The target is a DUF305 domain-containing protein from Allomeiothermus silvanus. Its site is a broad surface of helices and loops, mixing aromatic and aliphatic side chains with polar and charged ones.

Target sequence: MSDCEGSLAVAGLEYHNKSMRRLALLLALFSPGWACGFQAPKIWAMLWETPAARFDRTFLSLMQNHYEQTKGMGERFLSQISDPKLKSWTQILINDHKTVLKEIQAELSSLGGTDAKAVEVMKSEMALDWEGLQTGAREGKANETYPGWMVTNGFSAIGMAQQALERTKNPKVRELARQIVAAESNRVEQLQIYLMGGR

The starting design is a 74-residue minibinder that meets the site with two helices: SLKQIMIKLMQAAQQAMLEVMKEAYEAKAEAEEDDDEDEEDKEEDEEAAKEIVIILFSIYKILFKMFFKFLRKQ

Predicted structure:
């Protein structure tokens, strides 16, 4: 009940971050009933709840599967995008992800291998993305919906890598996370400019 | 145009989320340090930050659905 009322938990952030309190109050006013039923995405919750000692393995497992899937999305829908810019950017995405995956896999090997639970959660999370991409392509809207979904995927990758930048104690993981943030930020901006009329 | 407005709204929401998430991640990392005696204050901060991020994800999800519905109708 207390969490449902736009409550003291939202107001409790006041003593540590005044900007976040103002933002939270605005959002609570927008959707006063939604705070009660809302959940973080499962990938975020899993990573957030993972203890520091296991953080790197969970992060890399989530990122590995995420990149395997977004590379797969690029490969699957390349023939259905007709805009030459989007095709070129998708080929770059495929090649970049292939390179980053090798680095992720090398670090995972030193940490005991891939966490199968993390992979299952990521596959579940991204099922909606695959459905959305298929629907857009089926409706002849791939040039519009594909870049939109790839912006969302990039945003998700940035969020996970930013958490790694703050929580990891491993310099190799930190450097990888920094590279992911930079590359994904550039790709997201590029796609957003395209969507605004940069065709 | 409406398309440009919706994309700018999505950009603003994403930027706001990344800023709030960064602050939450800093609070989480600080709570994980062993050499600080303010453990209880840090756990309270961590829980408050988590709750804000959950609300932002929920709002973003709604904006995201509206945005894609719009893109498919273009």
């Amino acid at each position: 009940m207390s969490d449902c009322e736009g409550s003291l938990a939202v107001a409790g952030l006041e003593y540590h971050n005044k900007s976040m309190r103002r933002l939270a109050l605005l959002l609570a006013l927008f959707s006063p009933g939604w705070a009660c039923g809302f959940q973080a995405p499962k990938i975020w919750a899993m990573l957030w709840e993972t203890p520091a000692a296991r953080f790197d393995r969970t992060f890399l497992s989530l990122m590995q599967n995420h990149y395997e899937q977004t590379k797969g999305m690029g490969e699957r829908f390349l023939s259905q995008i007709s805009d030459p810019k989007l095709k070129s950017w998708t080929q770059i995405l495929i090649n970049d992800h292939k390179t980053v995956l090798k680095e992720i896999q090398a670090e995972l090997s030193s940490l005991g291998g891939t966490d199968a639970k993390a992979v299952e959660v990521m596959k579940s999370e991204m099922a909606l993305d695959w459905e959305g991409l298929q629907t857009g392509a089926r409706e002849g809207k791939a040039n519009e919906t594909y870049p939109g979904w790839m912006v969302t995927n990039g945003f998700s990758a940035i969020g996970m890598a930013q958490q790694a930048l703050e929580r990891t104690k491993n310099p190799k993981v930190r450097e990888l996370a920094r590279q992911i943030v930079a590359a994904e930020s550039n790709r997201v901006e590029q796609l957003q400019i395209y969507l605004m009329g940069g065709r | 145009s409406l398309k440009q407005i919706m994309i700018k709204l999505m950009q603003a929401a994403q930027q706001a989320m990344l800023e709030v998430m960064k602050e939450a991640y800093e609070a989480k990392a600080e709570a994980e340090e062993d050499d600080d005696e303010d453990e209880e204050d840090k756990e309270e901060d961590e829980e408050a930050a988590k709750e804000i991020v959950i609300i932002l994800f929920s709002i973003y999800k709604i904006l995201f659905k509206m945005f894609f519905k719009f893109l498919r109708k273009q």

None of these binders has been made or tested, so all structures and binding effects are predictions. Each variant carries a mutation in the template, the best binder so far, which at first is the starting design.

Binder Lys28, in helix 1, rests against target Trp48, hydrogen-bonds to its backbone and touches the like-charged target Arg167. What does K28R do?

Result: Predicted binding is far weaker. Arginine keeps the Trp48 contacts but no longer packs against Arg167, and binder Lys22 loses its salt bridge to target Glu166. A bulkier cation here may disturb its neighbours.

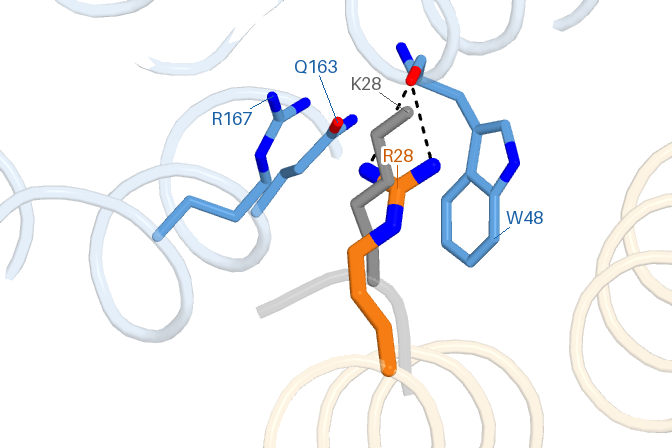
K28R beside target Trp48, Gln163 and Arg167, with the old side chain gray, the new one orange and target residues blue. Only one of the repeated predictions is pictured each time, with dashes for its possible hydrogen bonds; a bond that most other predictions lack is treated as absent in the text.

Earlier in helix 1, binder Gln11 touches and hydrogen-bonds to target Gln192. How does Q11L fare?

Result: It scores far below the template. Leucine contacts target Gln192 and Met196 but cannot form the hydrogen bond, and binder Met17 and Tyr60 lose contact with target Phe155. The polar link probably helps position the helix.

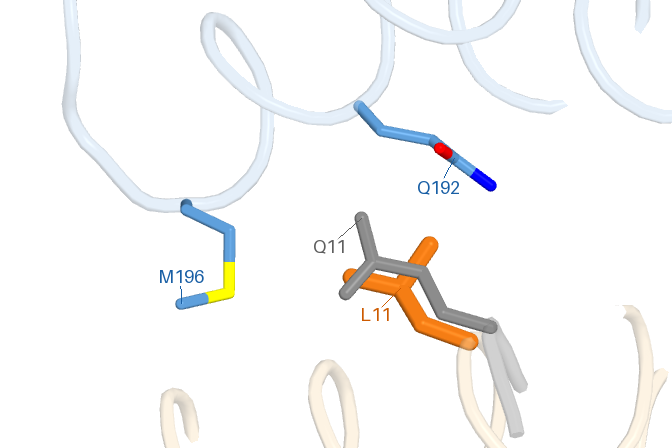
Q11L with target Gln192 and Met196.

Binder Lys22, in helix 1, forms a salt bridge with target Glu166. What follows from K22D?

Result: Predicted binding is much weaker. The variant cannot be placed reliably on the target, so its contacts are unknown. Replacing a salt bridge with repulsion between acids is a plausible cause.

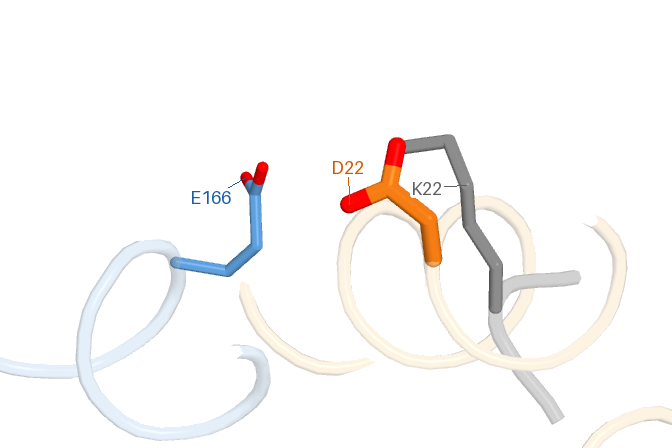
K22D with target Glu166.

The binder's Ala24, in helix 1, lies against target Trp48. How does A24M compare?

Result: The variant falls far below the template. Methionine reaches target Trp44 as well as Trp48, but binder Glu23 and Tyr25 lose hydrogen bonds to target Asn17 and the Gly159 backbone, respectively. The larger side chain seems to crowd this patch.

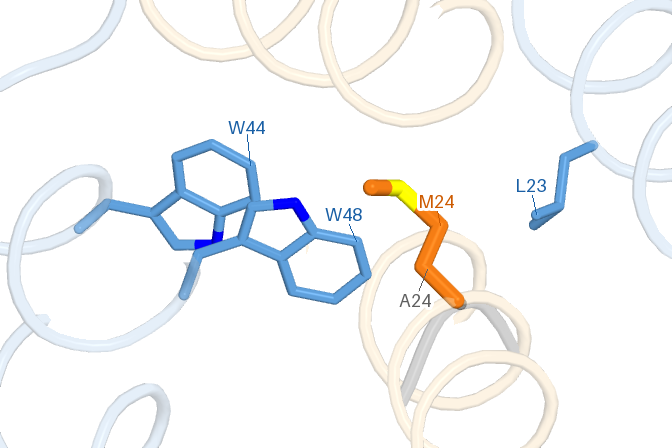
A24M among target Leu23, Trp44 and Trp48.

Near the start of helix 1, binder Ile7 touches target Leu195 and Met196. What is the effect of I7V?

Result: Predicted binding is stronger, and this variant becomes the template. Valine keeps those contacts and adds target Gln192. Binder Gln4 now meets Met196, although binder Lys3 loses its hydrogen bond to the Leu195 backbone. A smaller hydrophobic group may let the helix settle closer.

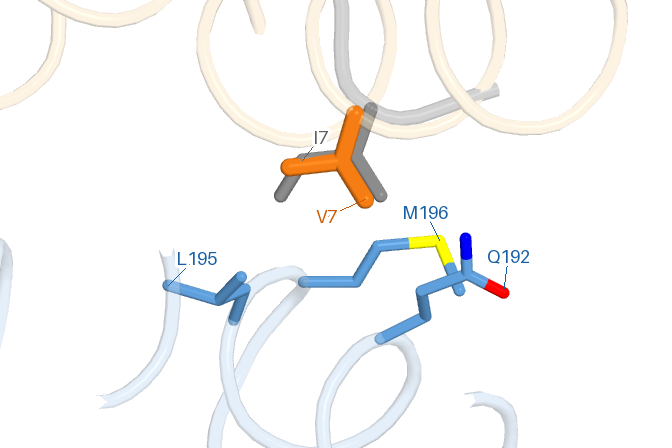
I7V with target Gln192, Leu195 and Met196.

Binder Tyr25, in helix 1, nestles among target Trp44, Trp48, Gln162, Gln163 and Glu166, hydrogen-bonding to Trp44 and the target's Gly159 backbone. Where does Y25F rank?

Result: It scores below the template. Phenylalanine keeps the ring contacts without the hydrogen bonds, which suggests that the hydroxyl itself contributes.

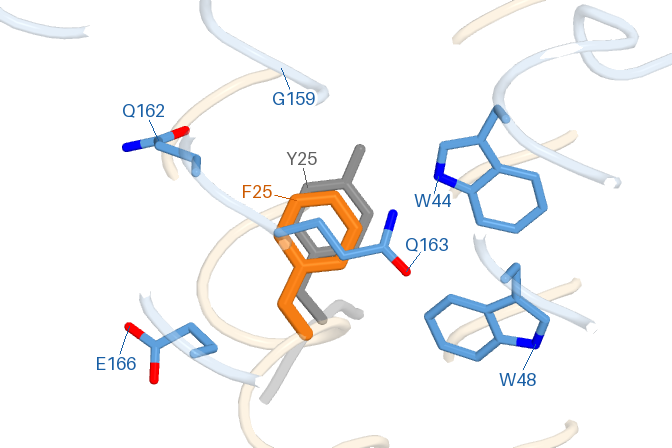
Y25F among target Trp44, Trp48, Gly159, Gln162, Gln163 and Glu166.

In helix 2, binder Lys50 lies along target Trp44 and Trp48 and forms a salt bridge with target Glu49. What happens with K50V?

Result: Predicted binding is weaker. Valine still touches the tryptophans, but the salt bridge disappears and the binder shifts. Lysine probably suits this spot because it offers a hydrocarbon stem to the rings and a charged tip to the acid.

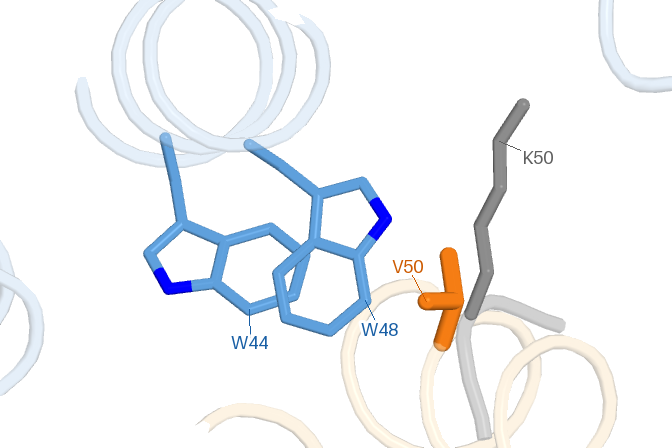
K50V with target Trp44 and Trp48, the old binder overlaid on the new pose.

Binder Phe64, in helix 2, contacts target Trp149 and Thr152. How does F64Y fare?

Result: It scores about level with the template and is not kept. Tyrosine retains Thr152 but leaves Trp149, so either ring appears acceptable here.

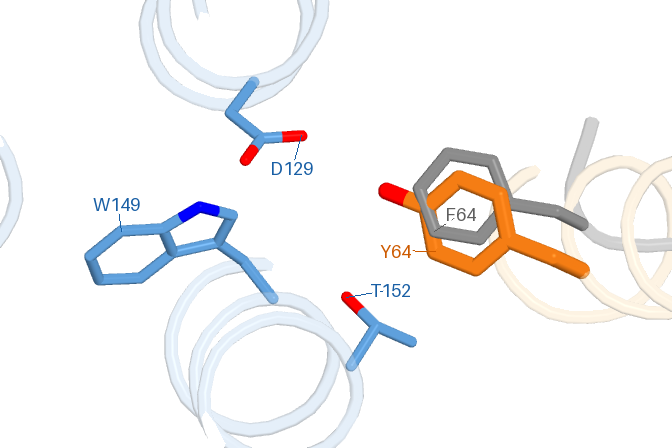
F64Y near target Asp129, Trp149 and Thr152.

Binder Glu23, in helix 1, hydrogen-bonds to target Asn17 and leans on target Met20. What does E23S do?

Result: Predicted binding is far weaker. Serine touches target Tyr15 instead, and is probably too short to bridge the original partners.

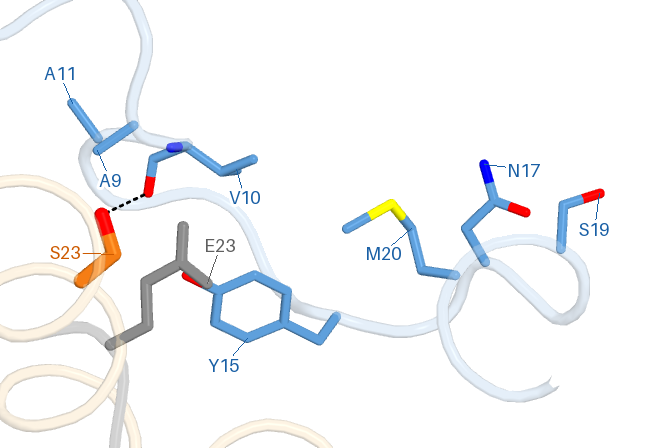
E23S with nearby target residues, including Tyr15, Asn17 and Met20.

Binder Gln14, in helix 1, sits against target Phe155 and hydrogen-bonds to target Gln192. How does Q14E compare?

Result: It scores above the template and is carried forward alongside I7V. Glutamate keeps the same partners, while binder Phe64 gains target Gly148 and binder Leu71 gains target Glu144 and Thr145. A carboxylate may accept the hydrogen bond more strongly, though the local contacts do not settle the cause.

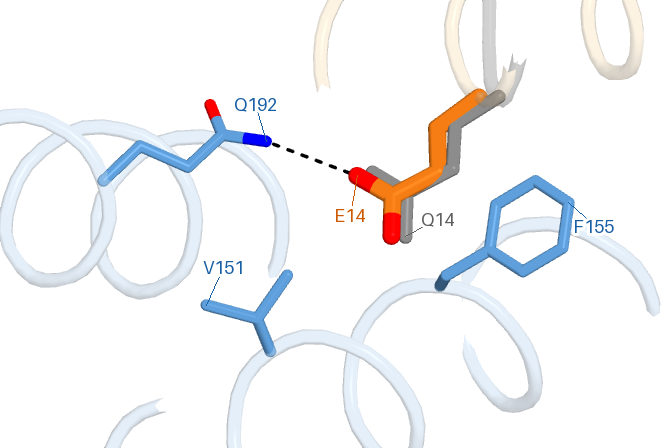
Q14E with target Val151, Phe155 and Gln192.

In this template, binder Lys28 still touches target Trp48 and Arg167 and bonds to the Trp48 backbone. What does K28R do here?

Result: Predicted binding is weaker. Arginine preserves those contacts, but the binder shifts and its Glu23 loses the hydrogen bond to target Asn17. As before, the cost seems to arise in the surrounding interface.

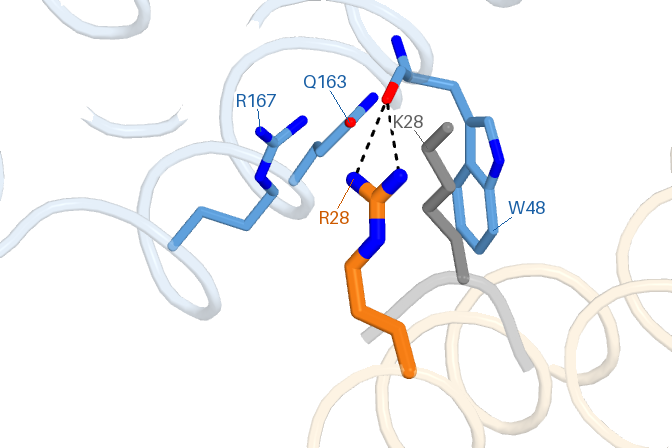
K28R with target Trp48, Gln163 and Arg167.

Binder Tyr25 retains its hydrogen bonds to target Trp44 and Gly159, and now also packs against that glycine. How does Y25F fare on this template?

Result: The variant lands far below the template. Phenylalanine loses Trp44 and Gly159 altogether, and binder Lys50 also parts from Trp44. The hydroxyl may help organize this whole patch.

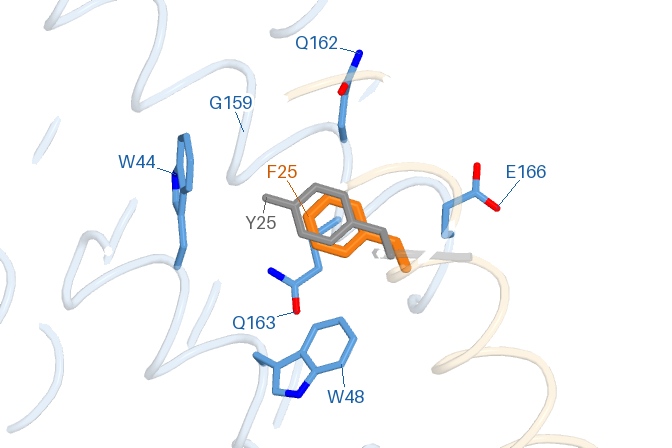
Y25F with target Trp44, Trp48, Gly159, Gln162, Gln163 and Glu166.

What about Y25Q, at that same binder tyrosine between the target's tryptophans and the helix bearing Gly159?

Result: Predicted binding is much weaker. Glutamine hydrogen-bonds to target Gln163 and touches target Trp48 and Glu166, but misses Trp44, Gly159 and Gln162. Polarity alone apparently cannot replace a ring that holds a hydroxyl in position.

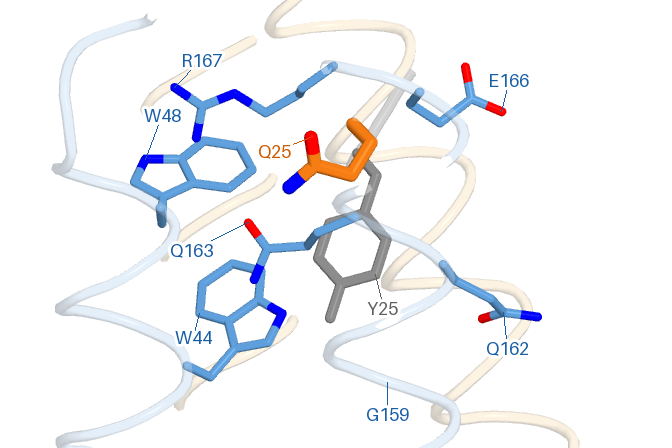
Y25Q among target residues including Trp44, Trp48, Gly159 and Gln163.

Binder Glu44, in helix 2, has no consistent contact with the target. What is the effect of E44Q?

Result: Predicted binding is essentially unchanged, and the template stays. Glutamine only grazes target Tyr15, so this charge probably matters little.

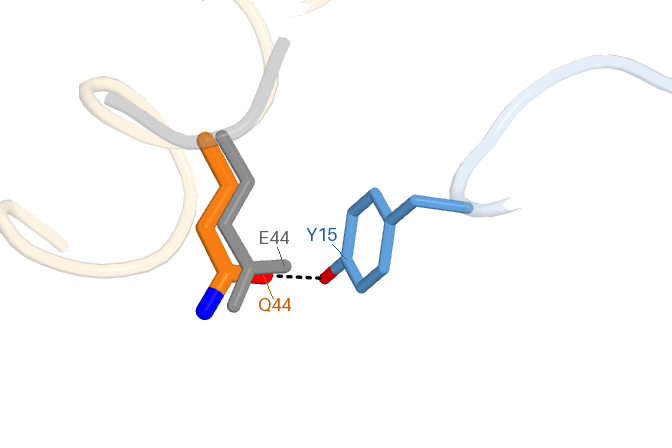
E44Q near target Tyr15.

Late in helix 2, binder Phe67 just brushes target Gly148 and Leu195. Where does F67W rank?

Result: It scores far below the template. Tryptophan makes fuller contact with Leu195, while binder Ile59 loses target Leu27. The larger ring may unsettle the helix, but these modest changes do not explain so large a drop.

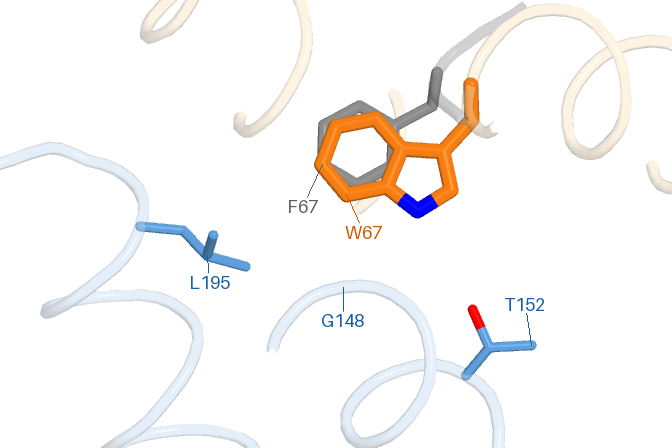
F67W with target Gly148, Thr152 and Leu195.

Binder Ile52, in helix 2, fits against the target's Met20 and Ala24. What happens with I52H?

Result: Predicted binding is weaker. Histidine finds no lasting partner and the binder shifts, probably because a polar ring suits this hydrophobic patch poorly.

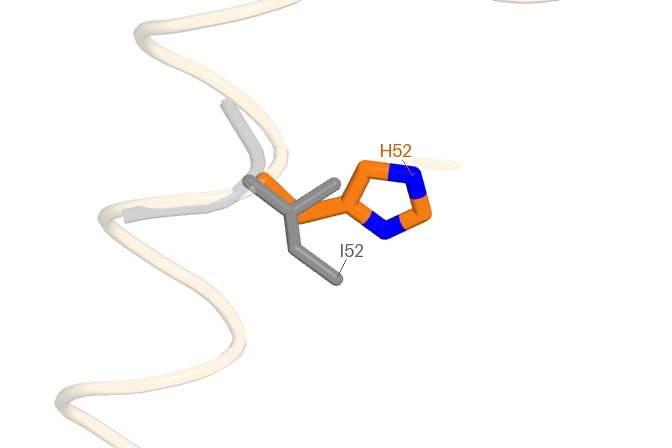
I52H, with the old binder overlaid on the new pose and no target residue close enough to draw.

Binder Glu47, also in helix 2, lacks a regular partner on the target. How does E47Q compare?

Result: It roughly matches the template and is not adopted. Glutamine likewise has no steady contact, suggesting a tolerant position. Binder Glu23 loses its hydrogen bond to target Asn17, so that bond alone may not be decisive.

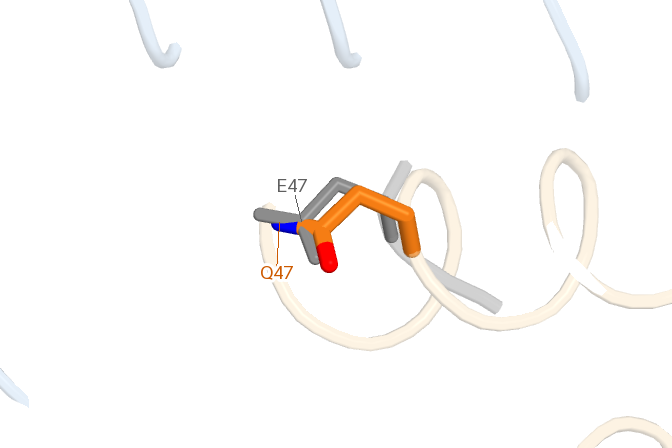
E47Q, with no target residue close enough to draw.

Binder Ile54, in helix 2, touches Phe38 and Gln39 in a target loop. What does I54Y do?

Result: The variant scores below the template. Tyrosine contacts target Ala40 and Trp44 instead, perhaps because its long ring cannot fit where the compact isoleucine sits.

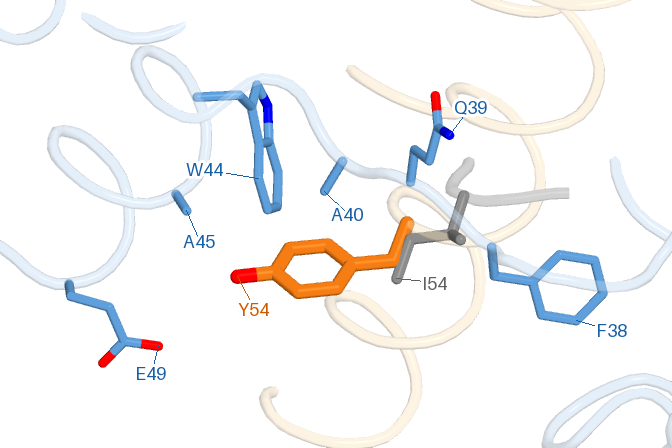
I54Y among target residues including Phe38, Gln39, Ala40 and Trp44.

The best design overall is I7V/Q14E, with predicted binding far stronger than that of the starting design.

Final sequence: SLKQIMVKLMQAAEQAMLEVMKEAYEAKAEAEEDDDEDEEDKEEDEEAAKEIVIILFSIYKILFKMFFKFLRKQ

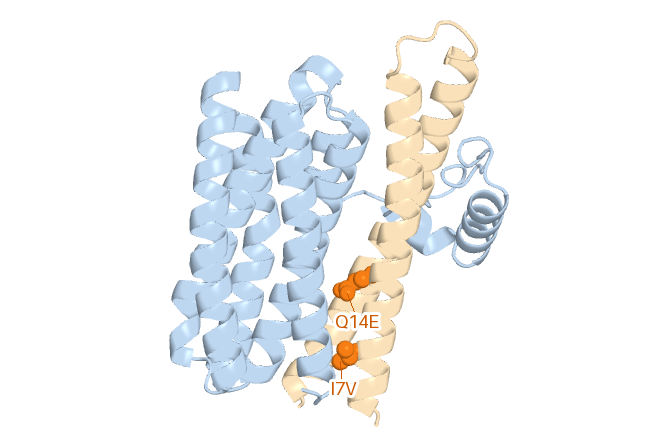
The final complex, with the target pale blue, the binder pale orange and the side chains that differ from the start as orange spheres.

For this target, the predictions favor a helix 1 with a small hydrophobic valine at position 7, glutamine at 11 and glutamate at 14, all gathered around target Gln192. Further along, they favor tyrosine at 25, whose ring and hydroxyl engage the region around target Trp44, Trp48 and Gly159. Around it, the preferred binder residues are a small Ala24, Glu23 reaching target Asn17 and Met20, Lys22 opposite target Glu166, and lysine rather than arginine at 28.

On helix 2, they favor Lys50 paired with target Glu49, branched hydrophobic side chains at 52 and 54, and phenylalanine at 67. Binder positions 44, 47 and 64 tolerate the conservative mutations tried. The changes to avoid are removing the lysine salt bridges, losing the hydrogen-bonding groups at 11 or 25, shortening 23, making 52 polar, and adding bulk at 24, 54 or 67. Even when a larger side chain gains a contact of its own, predicted binding can be weaker.